A nanobody against a DUF479 domain protein

Target, a DUF479 domain-containing protein from a Saprospiraceae bacterium: MNFLAHFLLVQHNESWIVGNYIADFIKGNAIYAYPADVQEGIRVHRAIDTFTDQHPVVLQGVRRLRERHSKYSPVLVDVYYDYVLSLHWDKYTDQELLDFTRSMYAVLESHAALLPESFQRRLELMIADDWLMRYTNLEGLEEAFHRIKRRASKPELFDRAVDSLLAHLPALEEEFQLFFPELMVEVEVTARERPGG

Starting nanobody: QVQLQESGGGLVQAGGSLRLSCAASGSKIENYTNGWYRQAPGKQRELVAAITMTGRTLYANSVKGRFTISRDNAANTVYLQMNSLKPEDTAVYYCNVRTLKQILKGGGYWGQGTQVTVSS

The predicted pose of the binder on its target:
């Protein structure tokens, strides 16, 4: 799962949004440089990824891609799931997709002073290039896979990644609709946020 | 509009068992995520167990292995089987149902609650 899905799942807590933004770049003891609630957001981000990576329905989609994409099949599914989420956005929330992305950028900007300068510069790029909207269309996905494959040890395994998405889209959509509600409830169980009533 | 009626609470000795029921009317519970919550005196309400529309079950760590959530779609009823009860399980237990859009908002429809008291 990438930023769009992570932010949707944690949007109720601004510190968790910050934690989810930085989580992939924080290693070892660096987590302790941040406020306790941001640290909790980092741990929630990692729990979301663990739940996703081990889920039988997600693994079914990964297995389907292995013949063509081999060891990068999990990376492809992670990207594909943000795209599928965007296609069915109104099923999961009443918020408009564009408005949601702008509110996430606003939350991150309002907390930017907590971040090292490198993360502040990265946030400026994220907003300017509209990373949250990047994965919501096929052109953006092509660009994303083009960037990812430049850093891959076997870049040919990303060949025709968007063609693979389109060929398997109905199966990916069915898998996502089974998986994502379970993840939404899992995040609530671990969030300790009091249910509204 | 969904209406929920809990039953099956009461007084039980530690180590004992109870089965809570949540009967729904006004809509089919299979169209919702179903949950059981509890609130002890002076504490915040907490999620105990959930069953999704696809039937996946999720539990709070404090009740794993002791409690089982299940759903009977024909009876339009959700159950919570509570085994090996402890005094710490003493609370008012509430049934809740939520659509997909309501899961992240913490909303949905609530029952009135049923008291569970576990004596030592």
């Amino acid at each position: 799962m990438n930023f769009l899905a992570h932010f949707l799942l944690v949007q109720h807590n601004e510190s968790w949004i910050v934690g989810n933004y930085i989580a992939d770049f924080i290693k070892g003891n660096a987590i302790y440089a941040y406020p306790a609630d941001v640290q909790e957001g980092i741990r929630v981000h990692r729990a979301i990824d663990t739940f996703t990576d081990q889920h039988p329905v997600v693994l079914q989609g990964v297995r389907r891609l292995r013949e063509r994409h081999s060891k990068y099949s999990p990376v492809l599914v992670d990207v594909y799931y943000d795209y599928v989420l965007s296609l069915h956005w109104d099923k999961y929330t009443d918020q408009e997709l564009l408005d949601f992305t702008r509110s996430m950028y606003a939350v991150l900007e309002s907390h930017a002073a907590l971040l090292p300068e490198s993360f502040q510069r990265r946030l400026e790029l994220m907003i300017a290039d509209d990373w949250l909207m990047r994965y919501t269309n096929l052109e953006g996905l092509e660009e994303a896979f083009h960037r990812i494959k430049r850093r891959a040890s076997k870049p040919e395994l990303f060949d025709r990644a968007v063609d693979s998405l389109l060929a398997h889209l109905p199966a990916l959509e069915e898998e996502f609709q089974l998986f994502f509600p379970e993840l939404m409830v899992e995040v609530e169980v671990t969030a300790r946020e009091r249910p509204g009533g | 509009q969904v209406q929920l009626q809990e039953s099956g609470g009461g007084l039980v000795q530690a180590g004992g068992s109870l089965r809570l029921s949540c009967a729904a009317s006004g809509s089919k519970i299979e169209n919702y995520t179903n949950g059981w919550y509890r609130q002890a005196p002076g504490k915040q309400r907490e999620l105990v167990a959930a069953i999704t529309m696809t039937g996946r079950t999720l539990y709070a760590n404090s009740v794993k292995g002791r409690f089982t959530i299940s759903r009977d779609n024909a009876a339009n009823t959700v159950y919570l089987q509570m085994n090996s009860l402890k005094p710490e399980d003493t609370a008012v237990y509430y049934c809740n149902v939520r659509t997909l859009k309501q899961i992240l908002k913490g909303g949905g429809y609530w029952g009135q609650g049923t008291q569970v008291t576990v004596s030592s």

The site centres on a helical stretch of the target from Pro181 to Glu193, which mixes glutamates with hydrophobic side chains. Nearby lie Leu8, Leu9, Phe51 and the segment Asp90 to Asp94. Numbering is sequential along each chain, without an antibody scheme. All structures and binding effects here are computed, not measured. Each mutant is made from, and compared with, the working design, the best nanobody so far.

1. After Leu58→Ile/Leu100→Pro, the binder shows a predicted loss in affinity. In CDR2, Ile58 still touches target Val185 but trades Glu186 for Glu182. In CDR3, Pro100 keeps target Tyr92 and Pro181 but no longer reaches Lys91. Either change could be responsible.

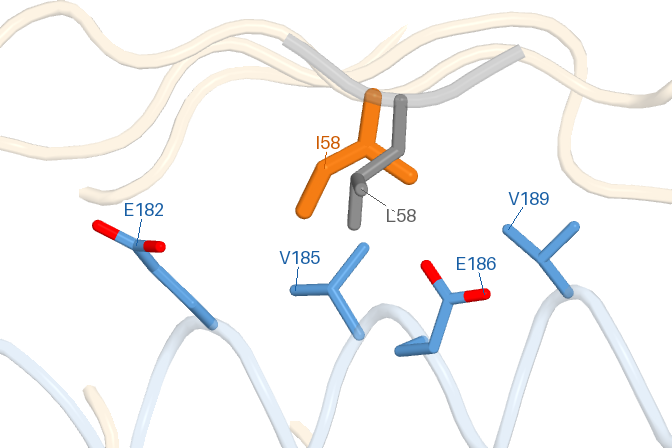
Leu58→Ile beside target Glu182, Val185, Glu186 and Val189, with the old side chain gray, the new one orange and target residues blue. Throughout, dashed lines are the polar contacts of just the one model drawn; only those that persist from model to model count as bonds in the text.

2. The Arg98→Asn/Leu104→Arg mutant is predicted to lose much of its affinity. No reliable bound structure emerges. Both mutations are plausible culprits: one removes a salt bridge to target Glu188, and the other puts a charge where leucine lay against target Leu8, Leu9 and Met184.

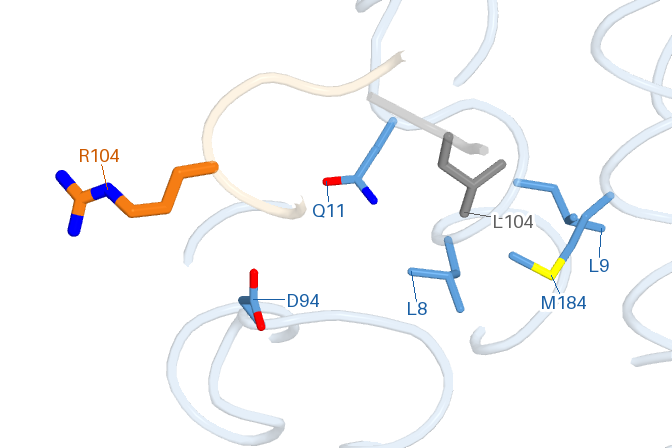
Leu104→Arg laid onto the earlier design's pose, near target Leu8, Leu9 and Met184.

3. With Ile103→Val in CDR3, the binder is expected to bind less tightly. Valine still meets target Met184 and Val185, but being a carbon smaller it probably covers them less fully. Binder Thr54 also loses touch with target Leu178.

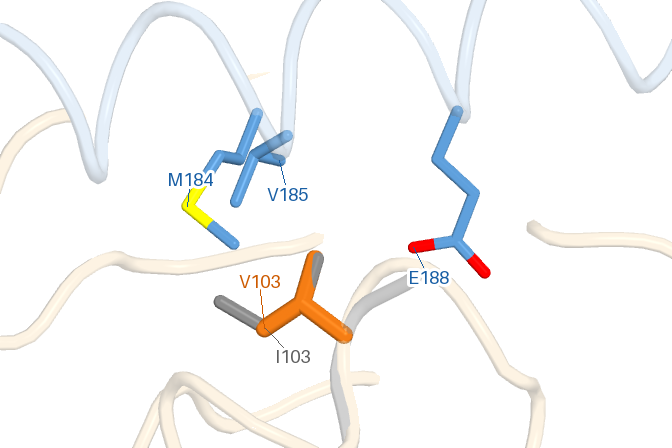
Ile103→Val with target Met184, Val185 and Glu188.

4. For Lys101→Arg/Gly107→Leu, the predicted change in binding is a large decrease. The mutant cannot be placed on the target with confidence. Lys101 had hydrogen-bonded to the target's Asp90 backbone and paired with Asp94. Gly107 had no lasting contact, but leucine there might distort CDR3.

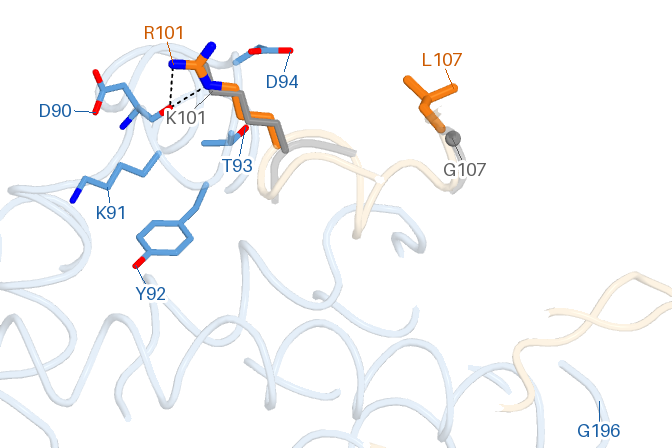
Lys101→Arg/Gly107→Leu with target Asp90 to Asp94 and Gly196.

5. Following Arg56→Thr/Leu100→Met, the modelled complex is about equally stable. In CDR2, Thr56 replaces a salt bridge to target Glu182 with a hydrogen bond. Flexible Met100 covers target Lys91, Tyr92 and Pro181 as leucine did. The working design stays unchanged.

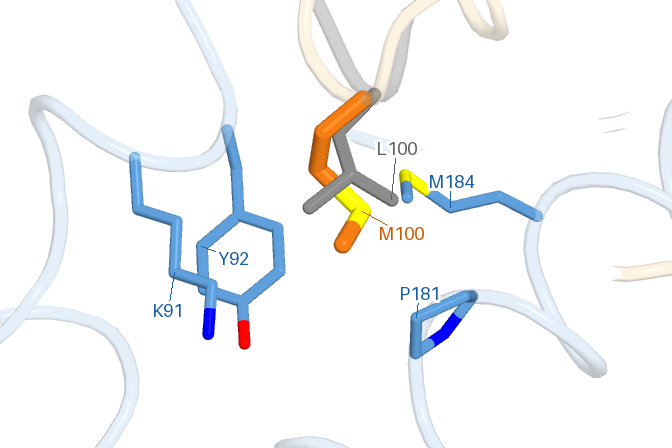
Leu100→Met against target Lys91, Tyr92, Pro181 and Met184.

6. After Leu58→Ser/Gly107→Ser, the binder shows a predicted gain in affinity. Leu58 rested on target Val185 and Glu186, whereas Ser58 hydrogen-bonds to Glu186, and a hydroxyl plausibly suits that acid better. Framework Leu47 gains contact with target Glu188. Ser107 has no steady partner but may affect the loop. Both mutations enter the working design.

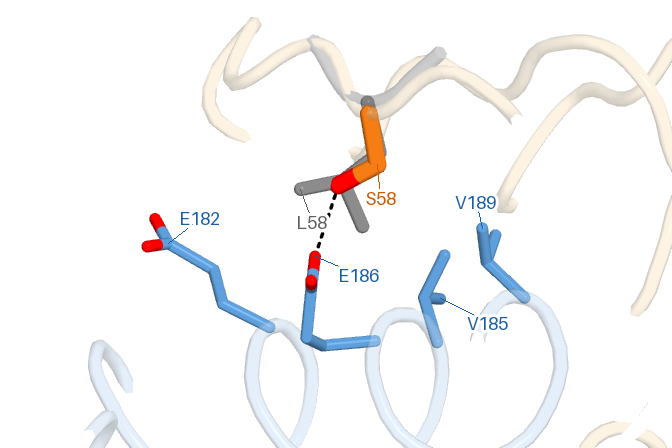
Leu58→Ser near target Glu182, Val185, Glu186 and Val189.

7. The Thr99→Pro mutant is predicted to lose affinity. Neither side chain holds on to the target, so contacts do not explain the result. Proline may constrain the CDR3 backbone unfavorably.

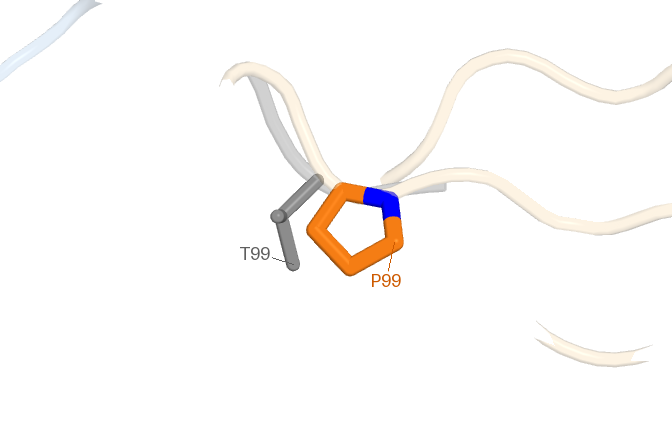
Thr99→Pro, with no target residue close enough to draw.

8. With Tyr59→Trp/Leu100→Ile, the binder is expected to bind less tightly. In CDR2, Tyr59 grazed target Val189 and Glu193, and the larger tryptophan grazes only Val189. Ile100 keeps target Tyr92 and Pro181 and exchanges Lys91 for Met184. These small shifts offer no clear cause.

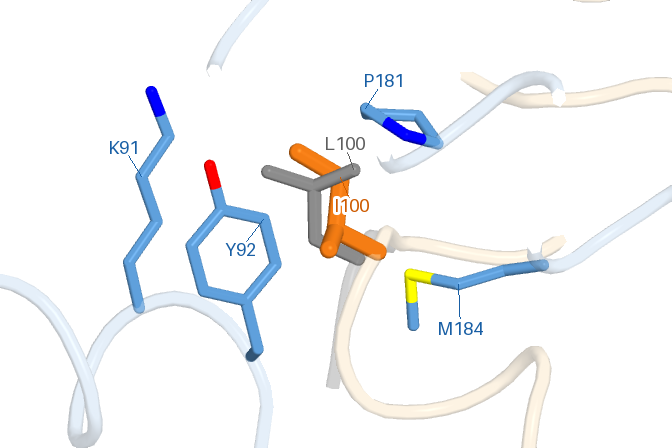
Leu100→Ile with target Lys91, Tyr92, Pro181 and Met184.

9. For Arg98→Lys, the predicted change in binding is an increase. Both residues form a salt bridge from CDR3 to target Glu188, so the contacts alone do not account for it. The slimmer lysine may fit the space more easily. Lys98 joins the working design.

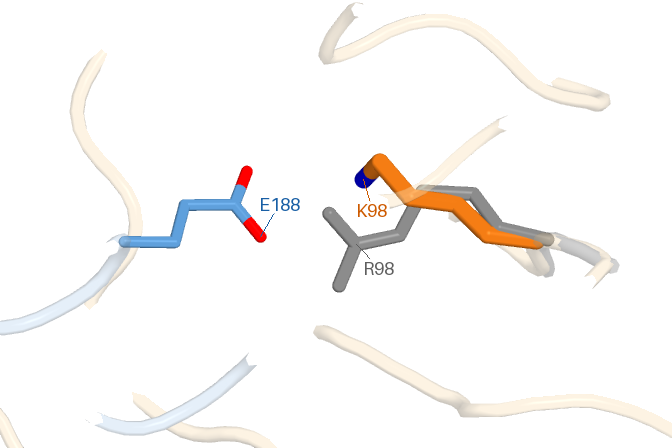
Arg98→Lys facing target Glu188.

10. Following Lys98→His/Leu100→Tyr, the modelled complex is far less stable. It has no dependable binding geometry. Histidine, short and mostly neutral, is a poor substitute in the salt bridge to target Glu188, and tyrosine may crowd the surface around target Tyr92 and Pro181.

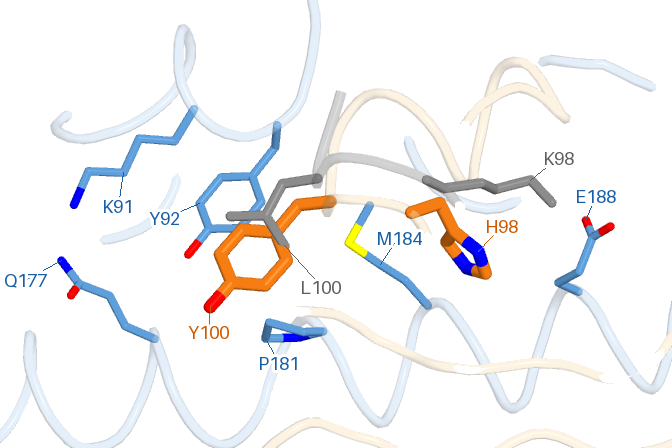
Lys98→His/Leu100→Tyr near target Lys91, Tyr92, Pro181, Met184 and Glu188.

11. After Thr33→Val/Arg56→Tyr, the binder shows a predicted gain in affinity. In CDR1, threonine only brushed target Val185, while valine settles against it. Tyr56 gives up the salt bridge to target Glu182 but still lies on that residue and Phe51, adding packing and a hydrogen bond to Glu186. Binder Thr52 and Thr54 lose Glu182, while CDR3 gains contacts. Better hydrophobic pairing and the new bond may both contribute, and both mutations are kept.

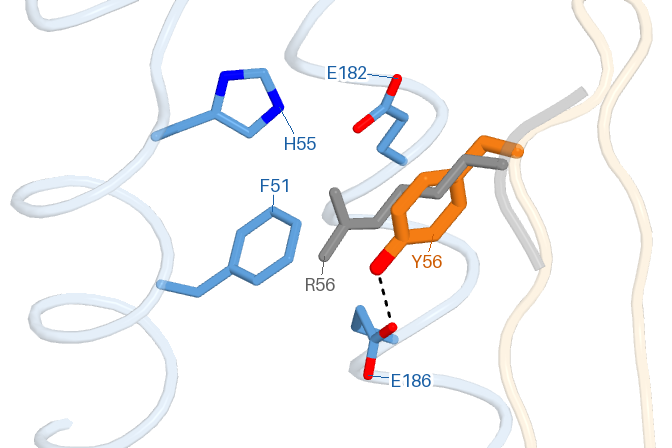
Arg56→Tyr among target Phe51, His55, Glu182 and Glu186.

12. The Leu100→Phe mutant is predicted to lose affinity. The ring retains leucine's contacts with target Tyr92, Pro181 and Met184 and adds Lys91. Touching more residues need not mean fitting better, and a rigid aromatic group may sit awkwardly here.

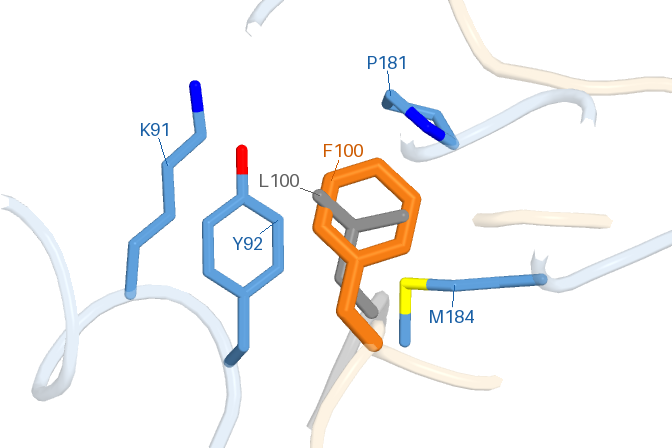
Leu100→Phe against target Lys91, Tyr92, Pro181 and Met184.

13. With Thr52→Ala/Ser58→Leu, the binder is expected to bind less tightly. In CDR2, Ala52 hardly reaches target Val185, which threonine covered. Leu58 lies on target Glu186 and Val189 without serine's hydrogen bond, and framework contacts with target Glu188, Arg192 and Glu193 are lost. This agrees with a preference for Ser58 without isolating it.

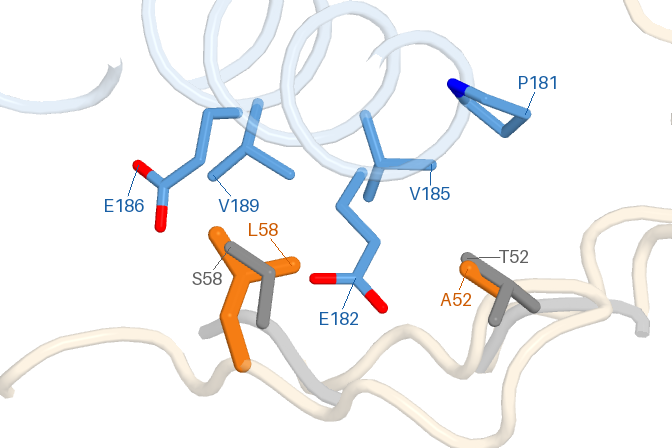
Thr52→Ala/Ser58→Leu near target Pro181, Glu182, Val185, Glu186 and Val189.

14. For Thr52→Ile/Lys105→Thr, the predicted change in binding is about nil. Ile52 spreads from target Val185 to Pro181 and Glu182, but binder Val33 loses Val185 and binder Tyr56 loses Phe51. In CDR3, Thr105 forfeits a salt bridge to target Asp94. Gains and losses may cancel, and neither mutation is kept.

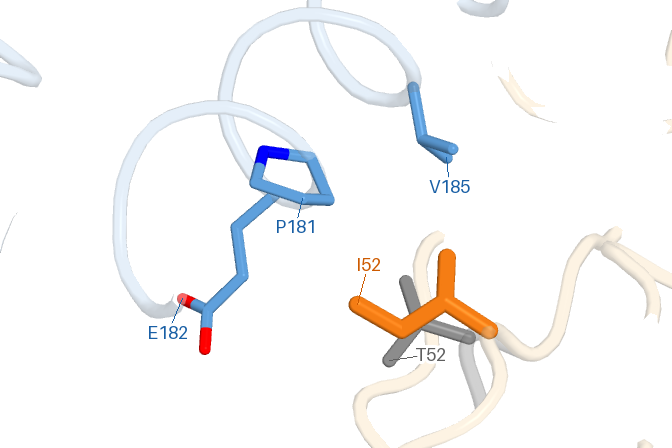
Thr52→Ile with target Pro181, Glu182 and Val185.

15. Following Ser58→Asp/Leu104→Ala, the modelled complex is less stable. Asp58 sets a negative charge beside target Glu186, where serine made a hydrogen bond. Ala104 is too short to reproduce leucine's packing on target Leu8 and Met184. Repulsion and lost hydrophobic contact could each contribute.

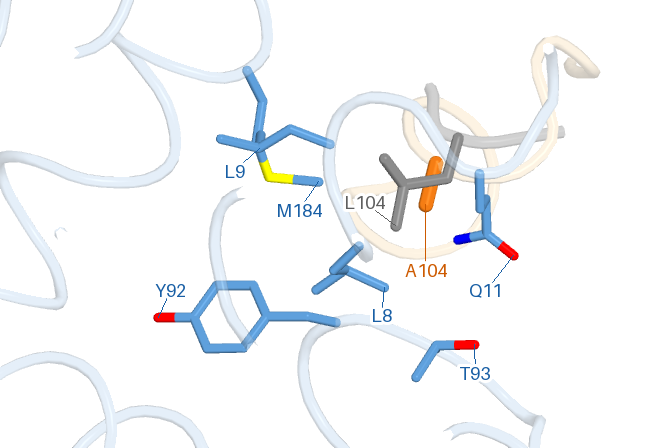
Leu104→Ala near target Leu8, Leu9, Tyr92 and Met184.

16. After Leu100→Ile/Lys101→Arg, the binder shows roughly unchanged predicted affinity. Ile100 trades target Pro181 for Lys91. Arg101 preserves the bonds to the target's Asp90 backbone and Asp94, although binder Lys98 loses its salt bridge to Glu188. Both substitutions are tolerated here, which casts suspicion on their earlier partners, Leu107 and Trp59, though the background has since changed. Neither is carried forward.

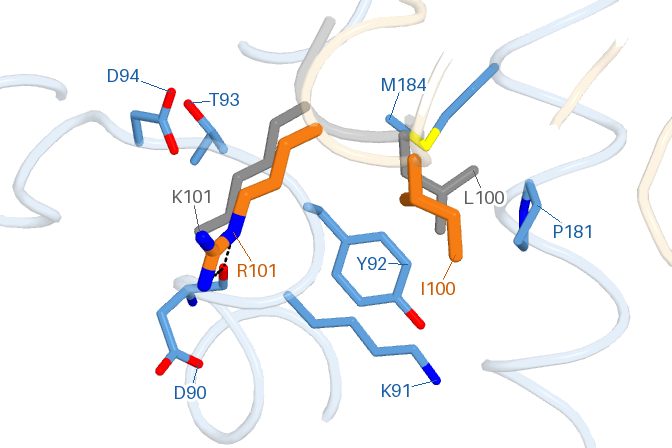
Leu100→Ile/Lys101→Arg with target Asp90 to Asp94, Pro181 and Met184.

17. The Met53→Arg/Tyr56→Arg mutant is predicted to lose affinity. Position 53 in CDR2 makes no steady contact either way. Arg56 restores the salt bridge to target Glu182 but gives up Glu186, and several other contacts lapse, including that of binder Lys98 with target Glu188. The result is consistent with tyrosine suiting position 56, though Arg53 may share the blame.

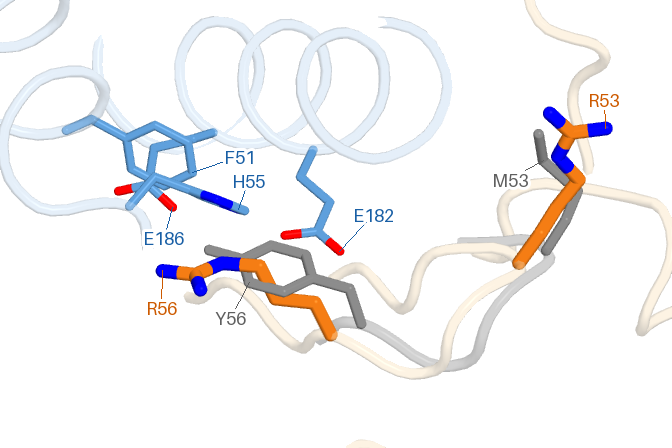
Met53→Arg/Tyr56→Arg near target Phe51, His55, Glu182 and Glu186.

18. With Lys98→Tyr, the binder is expected to bind less tightly. Lysine lay along target Glu188 and paired with its charge, whereas neutral tyrosine scarcely meets it. Losing that pairing is the likely cause.

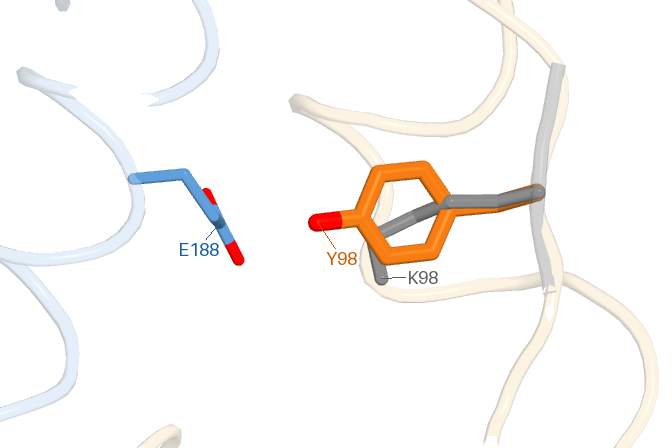
Lys98→Tyr beside target Glu188.

The best design is mutant 11, which carries Thr33→Val/Arg56→Tyr/Leu58→Ser/Arg98→Lys/Gly107→Ser. It has a confidently modelled interface and is predicted to bind far better than the starting nanobody.

Final sequence: QVQLQESGGGLVQAGGSLRLSCAASGSKIENYVNGWYRQAPGKQRELVAAITMTGYTSYANSVKGRFTISRDNAANTVYLQMNSLKPEDTAVYYCNVKTLKQILKGSGYWGQGTQVTVSS

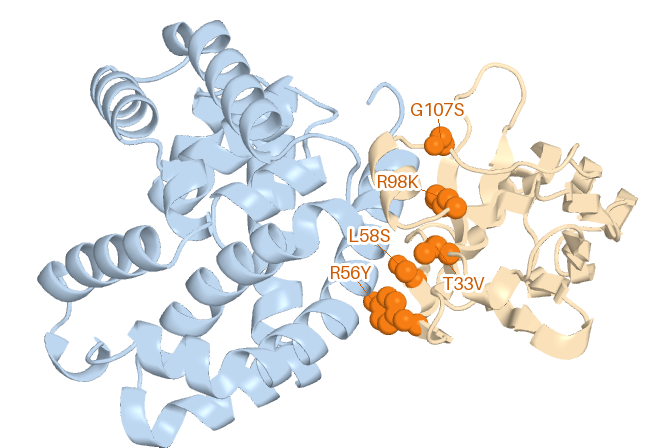
The whole final complex, target pale blue and binder pale orange, with side chains that differ from the start as orange spheres.

Against this target, the predictions favor a binder that matches both the acidic and the hydrophobic parts of the site. In CDR3, they favor lysine at 98 for target Glu188, and lysine or arginine at 101 for Asp94 and the Asp90 backbone. Binder Lys105 also pairs with Asp94 but appears less essential. Aliphatic side chains suit the hydrophobic surface: leucine at 100 on target Tyr92, Pro181 and Met184, with methionine and isoleucine tolerated in some combinations, isoleucine at 103, and leucine at 104 on target Leu8 and Met184.

Along the helix, they favor Val33 and Thr52 against target Val185, and the neutral hydrogen-bond donors Tyr56 and Ser58 for target Glu186, although each of these was tested only alongside another change. Framework Tyr37, Leu47, Ala60 and Asn61 complete the interface from target Glu188 to Glu193.

Single mutations argue against tyrosine at 98, proline at 99, phenylalanine at 100 and valine at 103. Paired mutations suggest, less firmly, avoiding other neutral residues at 98, an acid at 58, a charged or very small residue at 104, and bulk at 107.